Side-chain swaps in a minibinder against a PTS EIIB type-4 domain-containing protein

The target is a PTS EIIB type-4 domain-containing protein from Erysipelotrichaceae, possibly one domain of it: MPGFSQVRQKEVYCMIVFIRCDDRLIHGQCQTKIIPLNKITRVIGVDDATATNPMLKRIFEMAAPQGVKVTVHTFDDALTPIRKCMINEKRTLIITRRPSTLLKIYQAVPDLMKTVNVANIPKEKDGFWVRRDIWINEEELAALKELDQLGISIQFQQFPGDGQPELYFKDIKDQH

The starting binder is a 76-residue minibinder: MRYDLKSPEGRRAYKVFLKFYPLILAGRDDEARRLVRGLSDEELAGVAYFTANEYPDLYDFPPEKALEVMREFIAL

Co-folded model of the target and the binder:
Amino acid sequence: MPGFSQVRQKEVYCMIVFIRCDDRLIHGQCQTKIIPLNKITRVIGVDDATATNPMLKRIFEMAAPQGVKVTVHTFDDALTPIRKCMINEKRTLIITRRPSTLLKIYQAVPDLMKTVNVANIPKEKDGFWVRRDIWINEEELAALKELDQLGISIQFQQFPGDGQPELYFKDIKDQH
Amino acid sequence: MRYDLKSPEGRRAYKVFLKFYPLILAGRDDEARRLVRGLSDEELAGVAYFTANEYPDLYDFPPEKALEVMREFIAL
Repeated sequence: MPGFSQVRQKEVYCMIVFIRCDDRLIHGQCQTKIIPLNKITRVIGVDDATATNPMLKRIFEMAAPQGVKVTVHTFDDALTPIRKCMINEKRTLIITRRPSTLLKIYQAVPDLMKTVNVANIPKEKDGFWVRRDIWINEEELAALKELDQLGISIQFQQFPGDGQPELYFKDIKDQH
Repeated sequence: MRYDLKSPEGRRAYKVFLKFYPLILAGRDDEARRLVRGLSDEELAGVAYFTANEYPDLYDFPPEKALEVMREFIAL
């Protein structure tokens, strides 16, 4: 049953087209898979540590593929460009490191698309394994539960075509 | 690139990078700027190149972009 493949006459209205967590933020395969497959021309990175480090922030922004504008913001600073990209014509990826940051974003901007992609999260002391390279600790599990209660579909996927079966939070939430 | 690592300029840049990178990660920006003050453009490009390519998600970051990043950082 296709979730994202349904044709909508009004898709021009929804310019945030992909929302992702990846602990590495912008990964090379993200640049070669996510961005081209979704025809993304704008990336909004949300990460306080990166945004407040001038050298790393600029490195991420300068690594943008041709035709793609990348900016990295603290959570507080990200809300303005996120709201702008909801109503402009730029097909936009929102990317952050952790589900807990996504929850804060949805609490501040509840009208975003109801599907998120959770990719690589490294193992932490109290984390449980979900699948290859995806570990969820207690704090992030609580955030996923809140996102789920908001009606947001959560897919665990490293990248399109990674060769793994589809896996959603709804498939595992009763086990935790 | 590899050529920069084989030159005296590249080796000097790498030695500076080893001190520069921990300062950047710690947010000690003014110390990092002082460390690279007075380096040649080749040395600055090398330090920036090693910094950009030490971060695991930005493979093949080109030296000319790295130099631009370094110059902007120094000017802050």

The site centers on a helical stretch of the target, where Pro54, Met55, Leu56, Ile59, Phe60, Met62 and Ala63 form a nonpolar surface. Around it lie polar and charged target residues, including Arg24, His27, Thr50, Asn53, Arg58 and Arg97. However plausible they look, all structures and binding effects here are computed, not measured.

Each mutant is built from, and compared with, the best design so far, called the template. The starting binder is the first template.

In which direction does Val69Tyr push binding?

Prediction: Downward. Val69, on the binder's fourth helix, nestles against target Met55, Arg58 and Met62. The mutant cannot be placed reliably on the target, so its contacts are unknown, but a tyrosine ring may be too large for the space that valine fills. Valine stays.

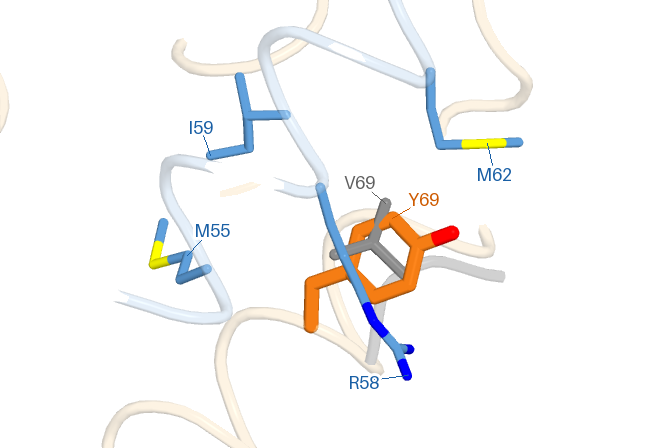
Val69Tyr is shown with the old side chain in gray, the new one in orange, and target Met55, Arg58, Ile59 and Met62 in blue. Dashes in these pictures mark polar contacts in a single prediction; some don't hold up in repeat predictions, and the text doesn't count them.

Would Phe73Thr be considered an affinity-maturing swap?

Prediction: No, it erodes the expected affinity. Phe73, a turn farther along the same binder helix, rests on target Met55. No dependable complex emerges for the mutant. A small, polar threonine probably cannot cover the methionine as the ring does, and the template keeps phenylalanine.

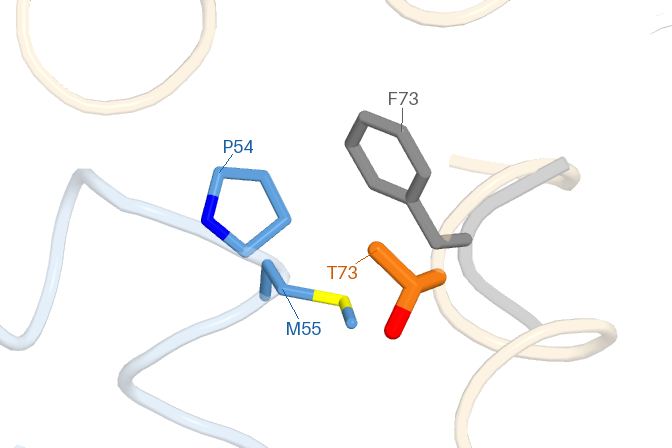
Phe73Thr is overlaid on the template's pose beside target Pro54 and Met55.

Is the Tyr55Arg mutant a stronger or weaker binder than the template?

Prediction: Weaker. From the binder's third helix, Tyr55 lies against target Leu56 and Phe60 and hydrogen-bonds to Arg97. Where the new arginine would sit is uncertain, but it removes the aromatic ring and could bring a positive charge near that target arginine. Tyrosine is retained.

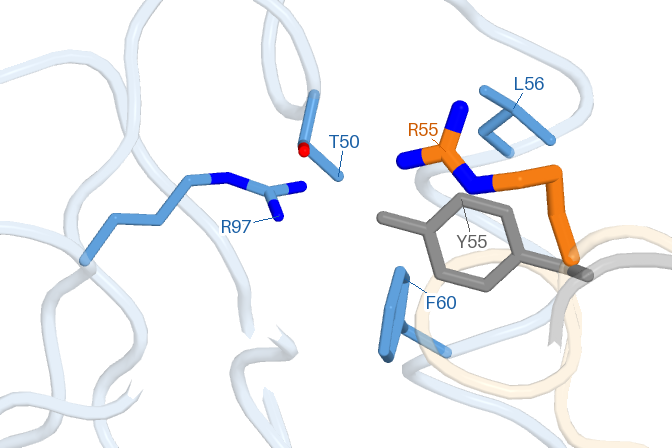
Tyr55Arg is superimposed on the template's pose among target Thr50, Leu56, Phe60 and Arg97.

Does Glu68Asp make this a better binder?

Prediction: No, a worse one. Glu68, on the binder's fourth helix, leans on target Met62, while the mutant has no trustworthy bound arrangement. Aspartate keeps the charge but is a carbon shorter, so lost reach or its poorer fit in helices may be responsible. The swap is dropped.

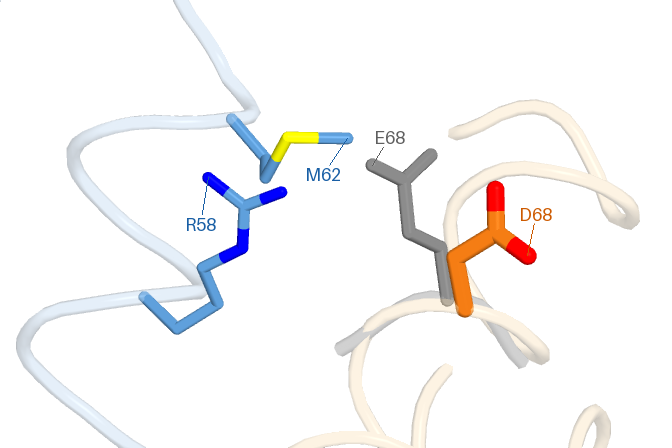
Glu68Asp appears next to target Arg58 and Met62.

Is Asp29Phe an upgrade?

Prediction: Yes, a large upgrade. Asp29, on the binder's second helix, touches target Pro54, whereas phenylalanine lies against both Asn53 and Pro54. Aromatic rings pair well with proline and spare the cost of partly burying a charge, which may explain the gain. Elsewhere, binder Asp57 trades its contact with target Arg24 for a hydrogen bond to His27, and binder Phe73 reaches target Pro54. Binder Leu58 and Phe61 leave target Phe60 and Ile59, respectively. This mutant becomes the template.

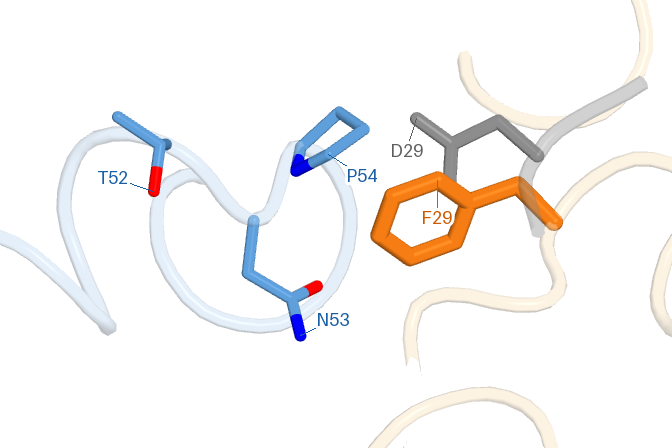
Asp29Phe is drawn with target Thr52, Asn53 and Pro54.

Is the Lys65Arg mutant worse at binding than the template?

Prediction: Yes, worse. Lys65, on the binder's fourth helix, presses against target Met62 and hydrogen-bonds to its backbone. Arginine keeps the charge and the packing but loses the bond, perhaps because its broad tip suits the geometry less well. Although binder Leu58 regains target Phe60, lysine stays.

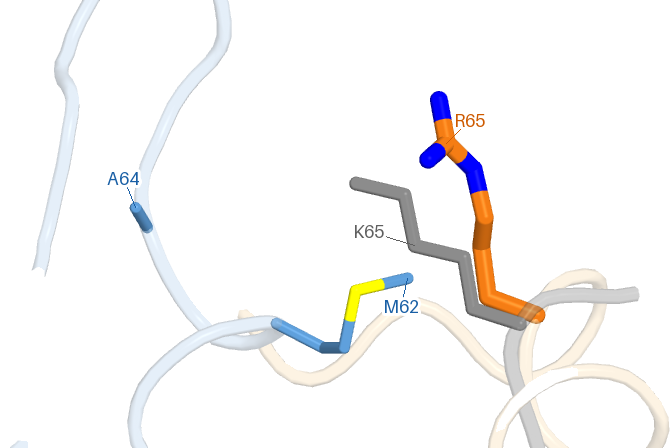
Lys65Arg is shown alongside target Met62 and Ala64.

In which direction does Phe61Val push binding?

Prediction: Nowhere; it stays about where it is. Phe61, in the loop before the binder's fourth helix, contacts target Met62 and Ala63, while valine only grazes Ala63. Target Met62 also loses its hydrogen bond from binder Lys65 and its contact with binder Glu68. The contacts do not explain why these losses cost so little. The template is unchanged.

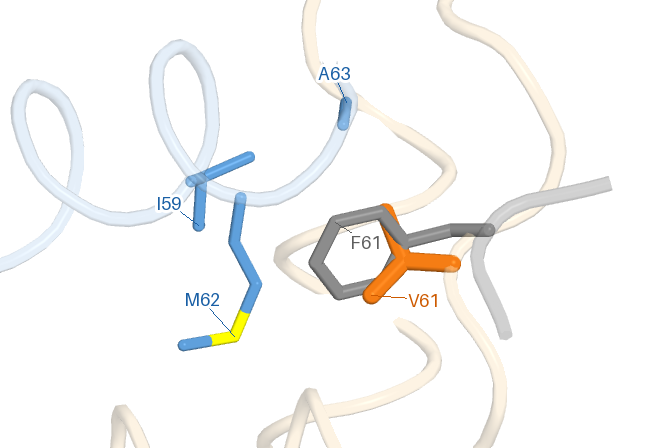
Phe61Val appears with target Ile59, Met62 and Ala63.

Would Phe61Ile count as an affinity-maturing swap?

Prediction: No, modelled affinity stays roughly flat. Isoleucine gives up the ring's contacts with target Met62 and Ala63 and makes no lasting ones of its own. Together with the valine result, this suggests that the loop's ring contributes little. Phenylalanine remains by default.

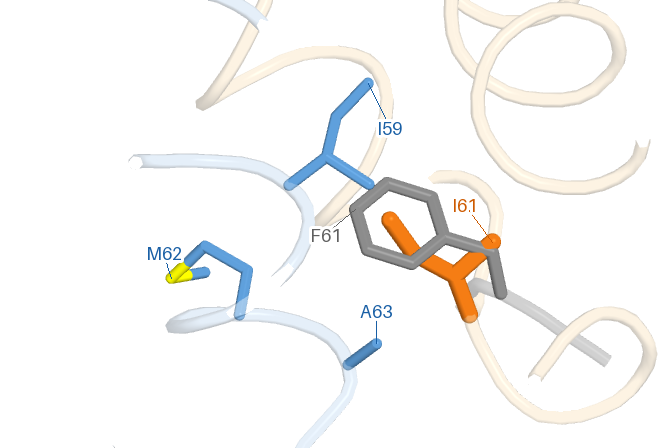
Phe61Ile is drawn with target Ile59, Met62 and Ala63.

Is the Phe29Gln mutant a stronger or weaker binder than the template?

Prediction: Much weaker. Glutamine still meets target Pro54 but no longer Asn53. Binder Asp57 also parts from target His27, and binder Phe73 from target Pro54, though binder Glu72 adds packing against target Arg58. Since glutamine is neutral, merely removing the original aspartate's charge seems insufficient. The ring is kept.

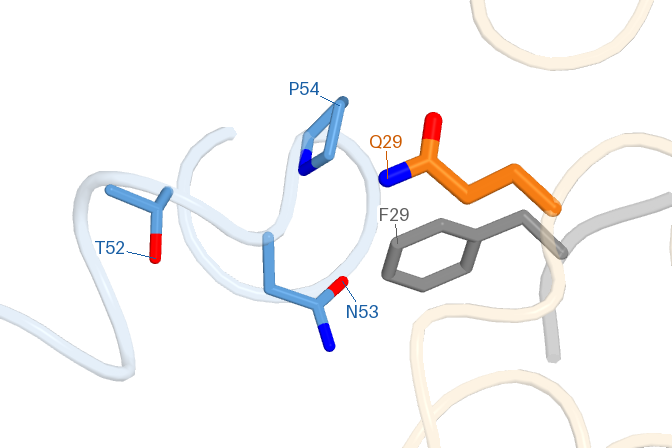
Phe29Gln is shown near target Thr52, Asn53 and Pro54.

Does Phe29Leu make this a better binder?

Prediction: No, a worse one. Leucine likewise holds target Pro54 and loses Asn53. Binder Thr51 and Asp57 release target Ile59 and His27, respectively, while binder Leu58 and Glu72 gain packing on target His27 and Arg58. The setback is smaller than with glutamine, suggesting that nonpolar character helps and a broad, flat ring helps more. Phenylalanine stays.

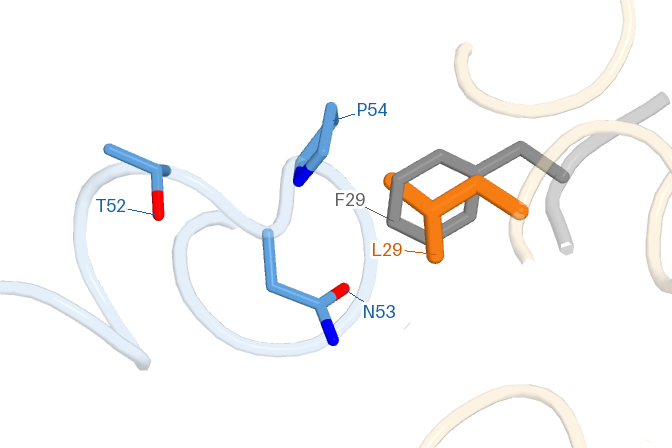
Phe29Leu appears beside target Thr52, Asn53 and Pro54.

Is Thr51Asp an upgrade?

Prediction: No, a steep downgrade. In the template, Thr51 on the binder's third helix sits against target Ile59. The mutant settles into no convincing complex. A likely reason is that aspartate puts a charge against a nonpolar surface, where little can replace the water it sheds. Threonine is retained.

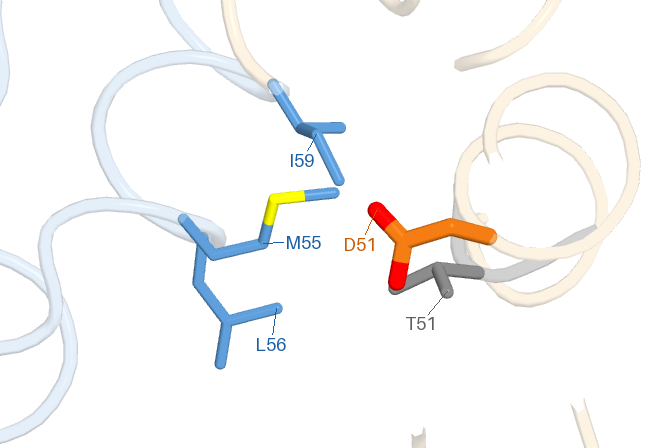
Thr51Asp is overlaid on the template's pose with target Met55, Leu56 and Ile59.

Is the Glu68Lys mutant worse at binding than the template?

Prediction: No, it's better. Lysine preserves the contact with target Met62, although it places a positive charge near target Arg58. Binder Phe61 regains target Ile59, and binder Asp57 loses its hydrogen bond to target His27. Charge pairing does not explain the gain. With short aspartate faring worse and long lysine better, reach and nonpolar length may matter more here. This mutant, which also carries Asp29Phe, becomes the template.

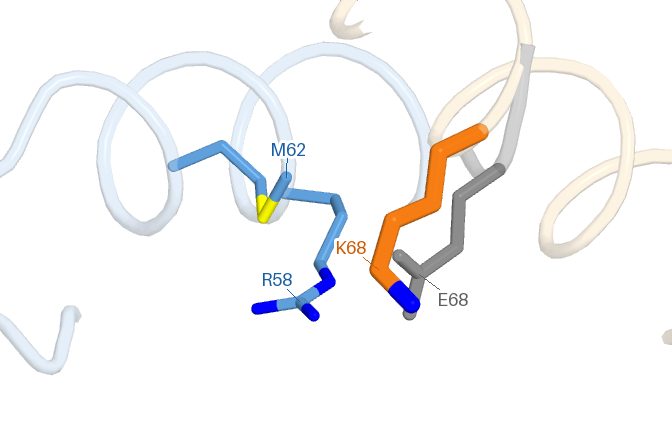
Glu68Lys is drawn next to target Arg58 and Met62.

In which direction does Val69Asp push binding?

Prediction: Sharply downward. Valine fits among target Met55, Arg58 and Met62, and the mutant has no reliable placement. Aspartate might in principle pair with the arginine, but burying a charge between methionines probably costs far more. With tyrosine also losing ground, the position appears to need a compact, nonpolar side chain. Valine stays.

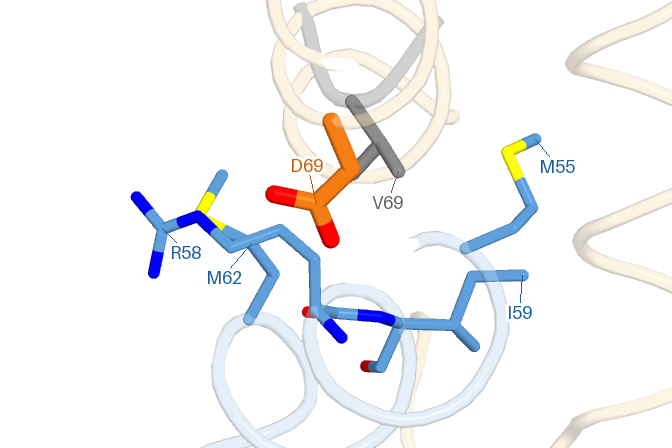
Val69Asp is superimposed on the template's pose among target Met55, Arg58, Ile59 and Met62.

Would Pro56Phe be considered an affinity-maturing swap?

Prediction: Yes, computed affinity rises greatly. Pro56, on the binder's third helix, has no consistent contact with the target. Phenylalanine reaches target Leu25, Thr50, Leu56, Ile59 and Phe60, apparently filling a mostly nonpolar hollow that proline leaves unused. Its neighbors gain too: binder Tyr55 picks up hydrogen bonds to target Thr50 and Arg97, the latter also seen in the starting complex, and binder Asp57 settles against target Arg24. The swap joins the template.

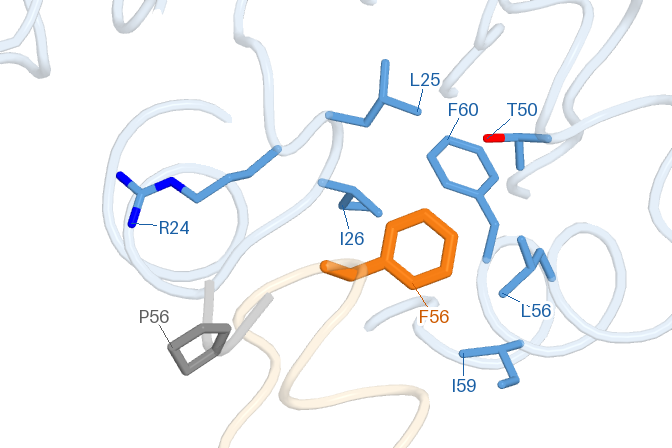
Pro56Phe is shown with the old binder laid onto the new pose, amid target Arg24, Leu25, Ile26, Thr50, Leu56, Ile59 and Phe60.

Is the Asp57Gly mutant a stronger or weaker binder than the template?

Prediction: Neither, about on par with it. In the binder's loop, Asp57 rests against target Arg24 and forms a salt bridge with it. Glycine merely brushes target Arg24, His27 and Gly28, and binder Lys65 loses a hydrogen bond to the backbone of target Ala64. The salt bridge may be worth little because water competes for both charges. The template keeps aspartate.

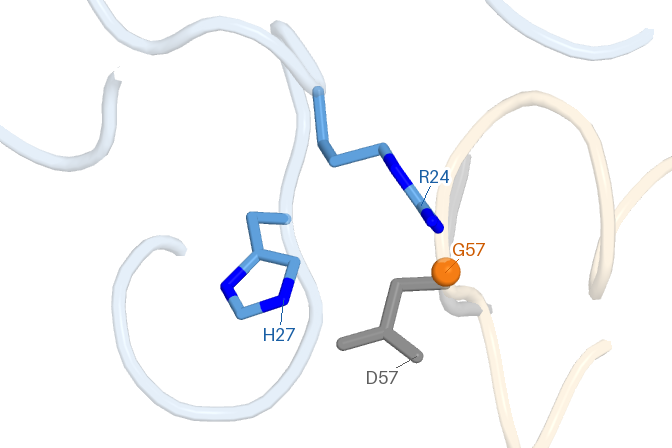
Asp57Gly appears alongside target Arg24 and His27.

Does Ala52Leu make this a better binder?

Prediction: No, a far worse one. Alanine and leucine both contact target Ile59 from the binder's third helix. With leucine, however, binder Thr51 loses target Ile59, binder Lys65 loses its bond to target Ala64, and binder Lys68 leaves target Met62. The extra bulk probably wedges closely fitted surfaces apart. Alanine stays.

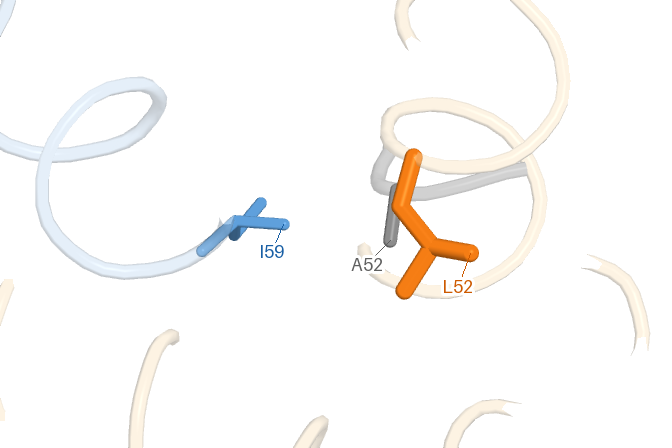
Ala52Leu is drawn beside target Ile59.

The best design overall carries Asp29Phe/Pro56Phe/Glu68Lys and is predicted to bind far better than the start, with a confidently modelled interface: MRYDLKSPEGRRAYKVFLKFYPLILAGRFDEARRLVRGLSDEELAGVAYFTANEYFDLYDFPPEKALKVMREFIAL

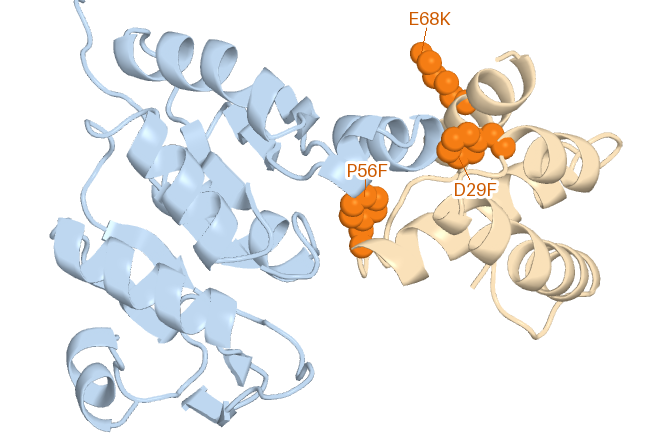
The whole final complex shows the target in pale blue and the binder in pale orange, with the side chains of Asp29Phe/Pro56Phe/Glu68Lys as orange spheres.

What does this target want from a binder?

The predictions favor close coverage of its nonpolar surface. The largest gains come from phenylalanine at binder position 29, against target Asn53 and Pro54, and at binder position 56, against the patch around target Leu25, Leu56, Ile59 and Phe60. They also favor keeping the rings of binder Tyr55 and Phe73, though each is compared with only one alternative. Beside target Met62, lysine is the preferred side chain among those tried at binder positions 65 and 68, the first for what appears to be a useful backbone hydrogen bond and the second perhaps for its length.

Where the binder lies close to target Met55, Ile59 and Met62, the predictions favor small, uncharged side chains, namely binder Thr51, Ala52 and Val69. They argue against added bulk at binder positions 52 and 69, negative charge at 51 and 69, and polar side chains at 29. Binder loop positions 57 and 61 are more forgiving, shedding contacts with little change in predicted binding.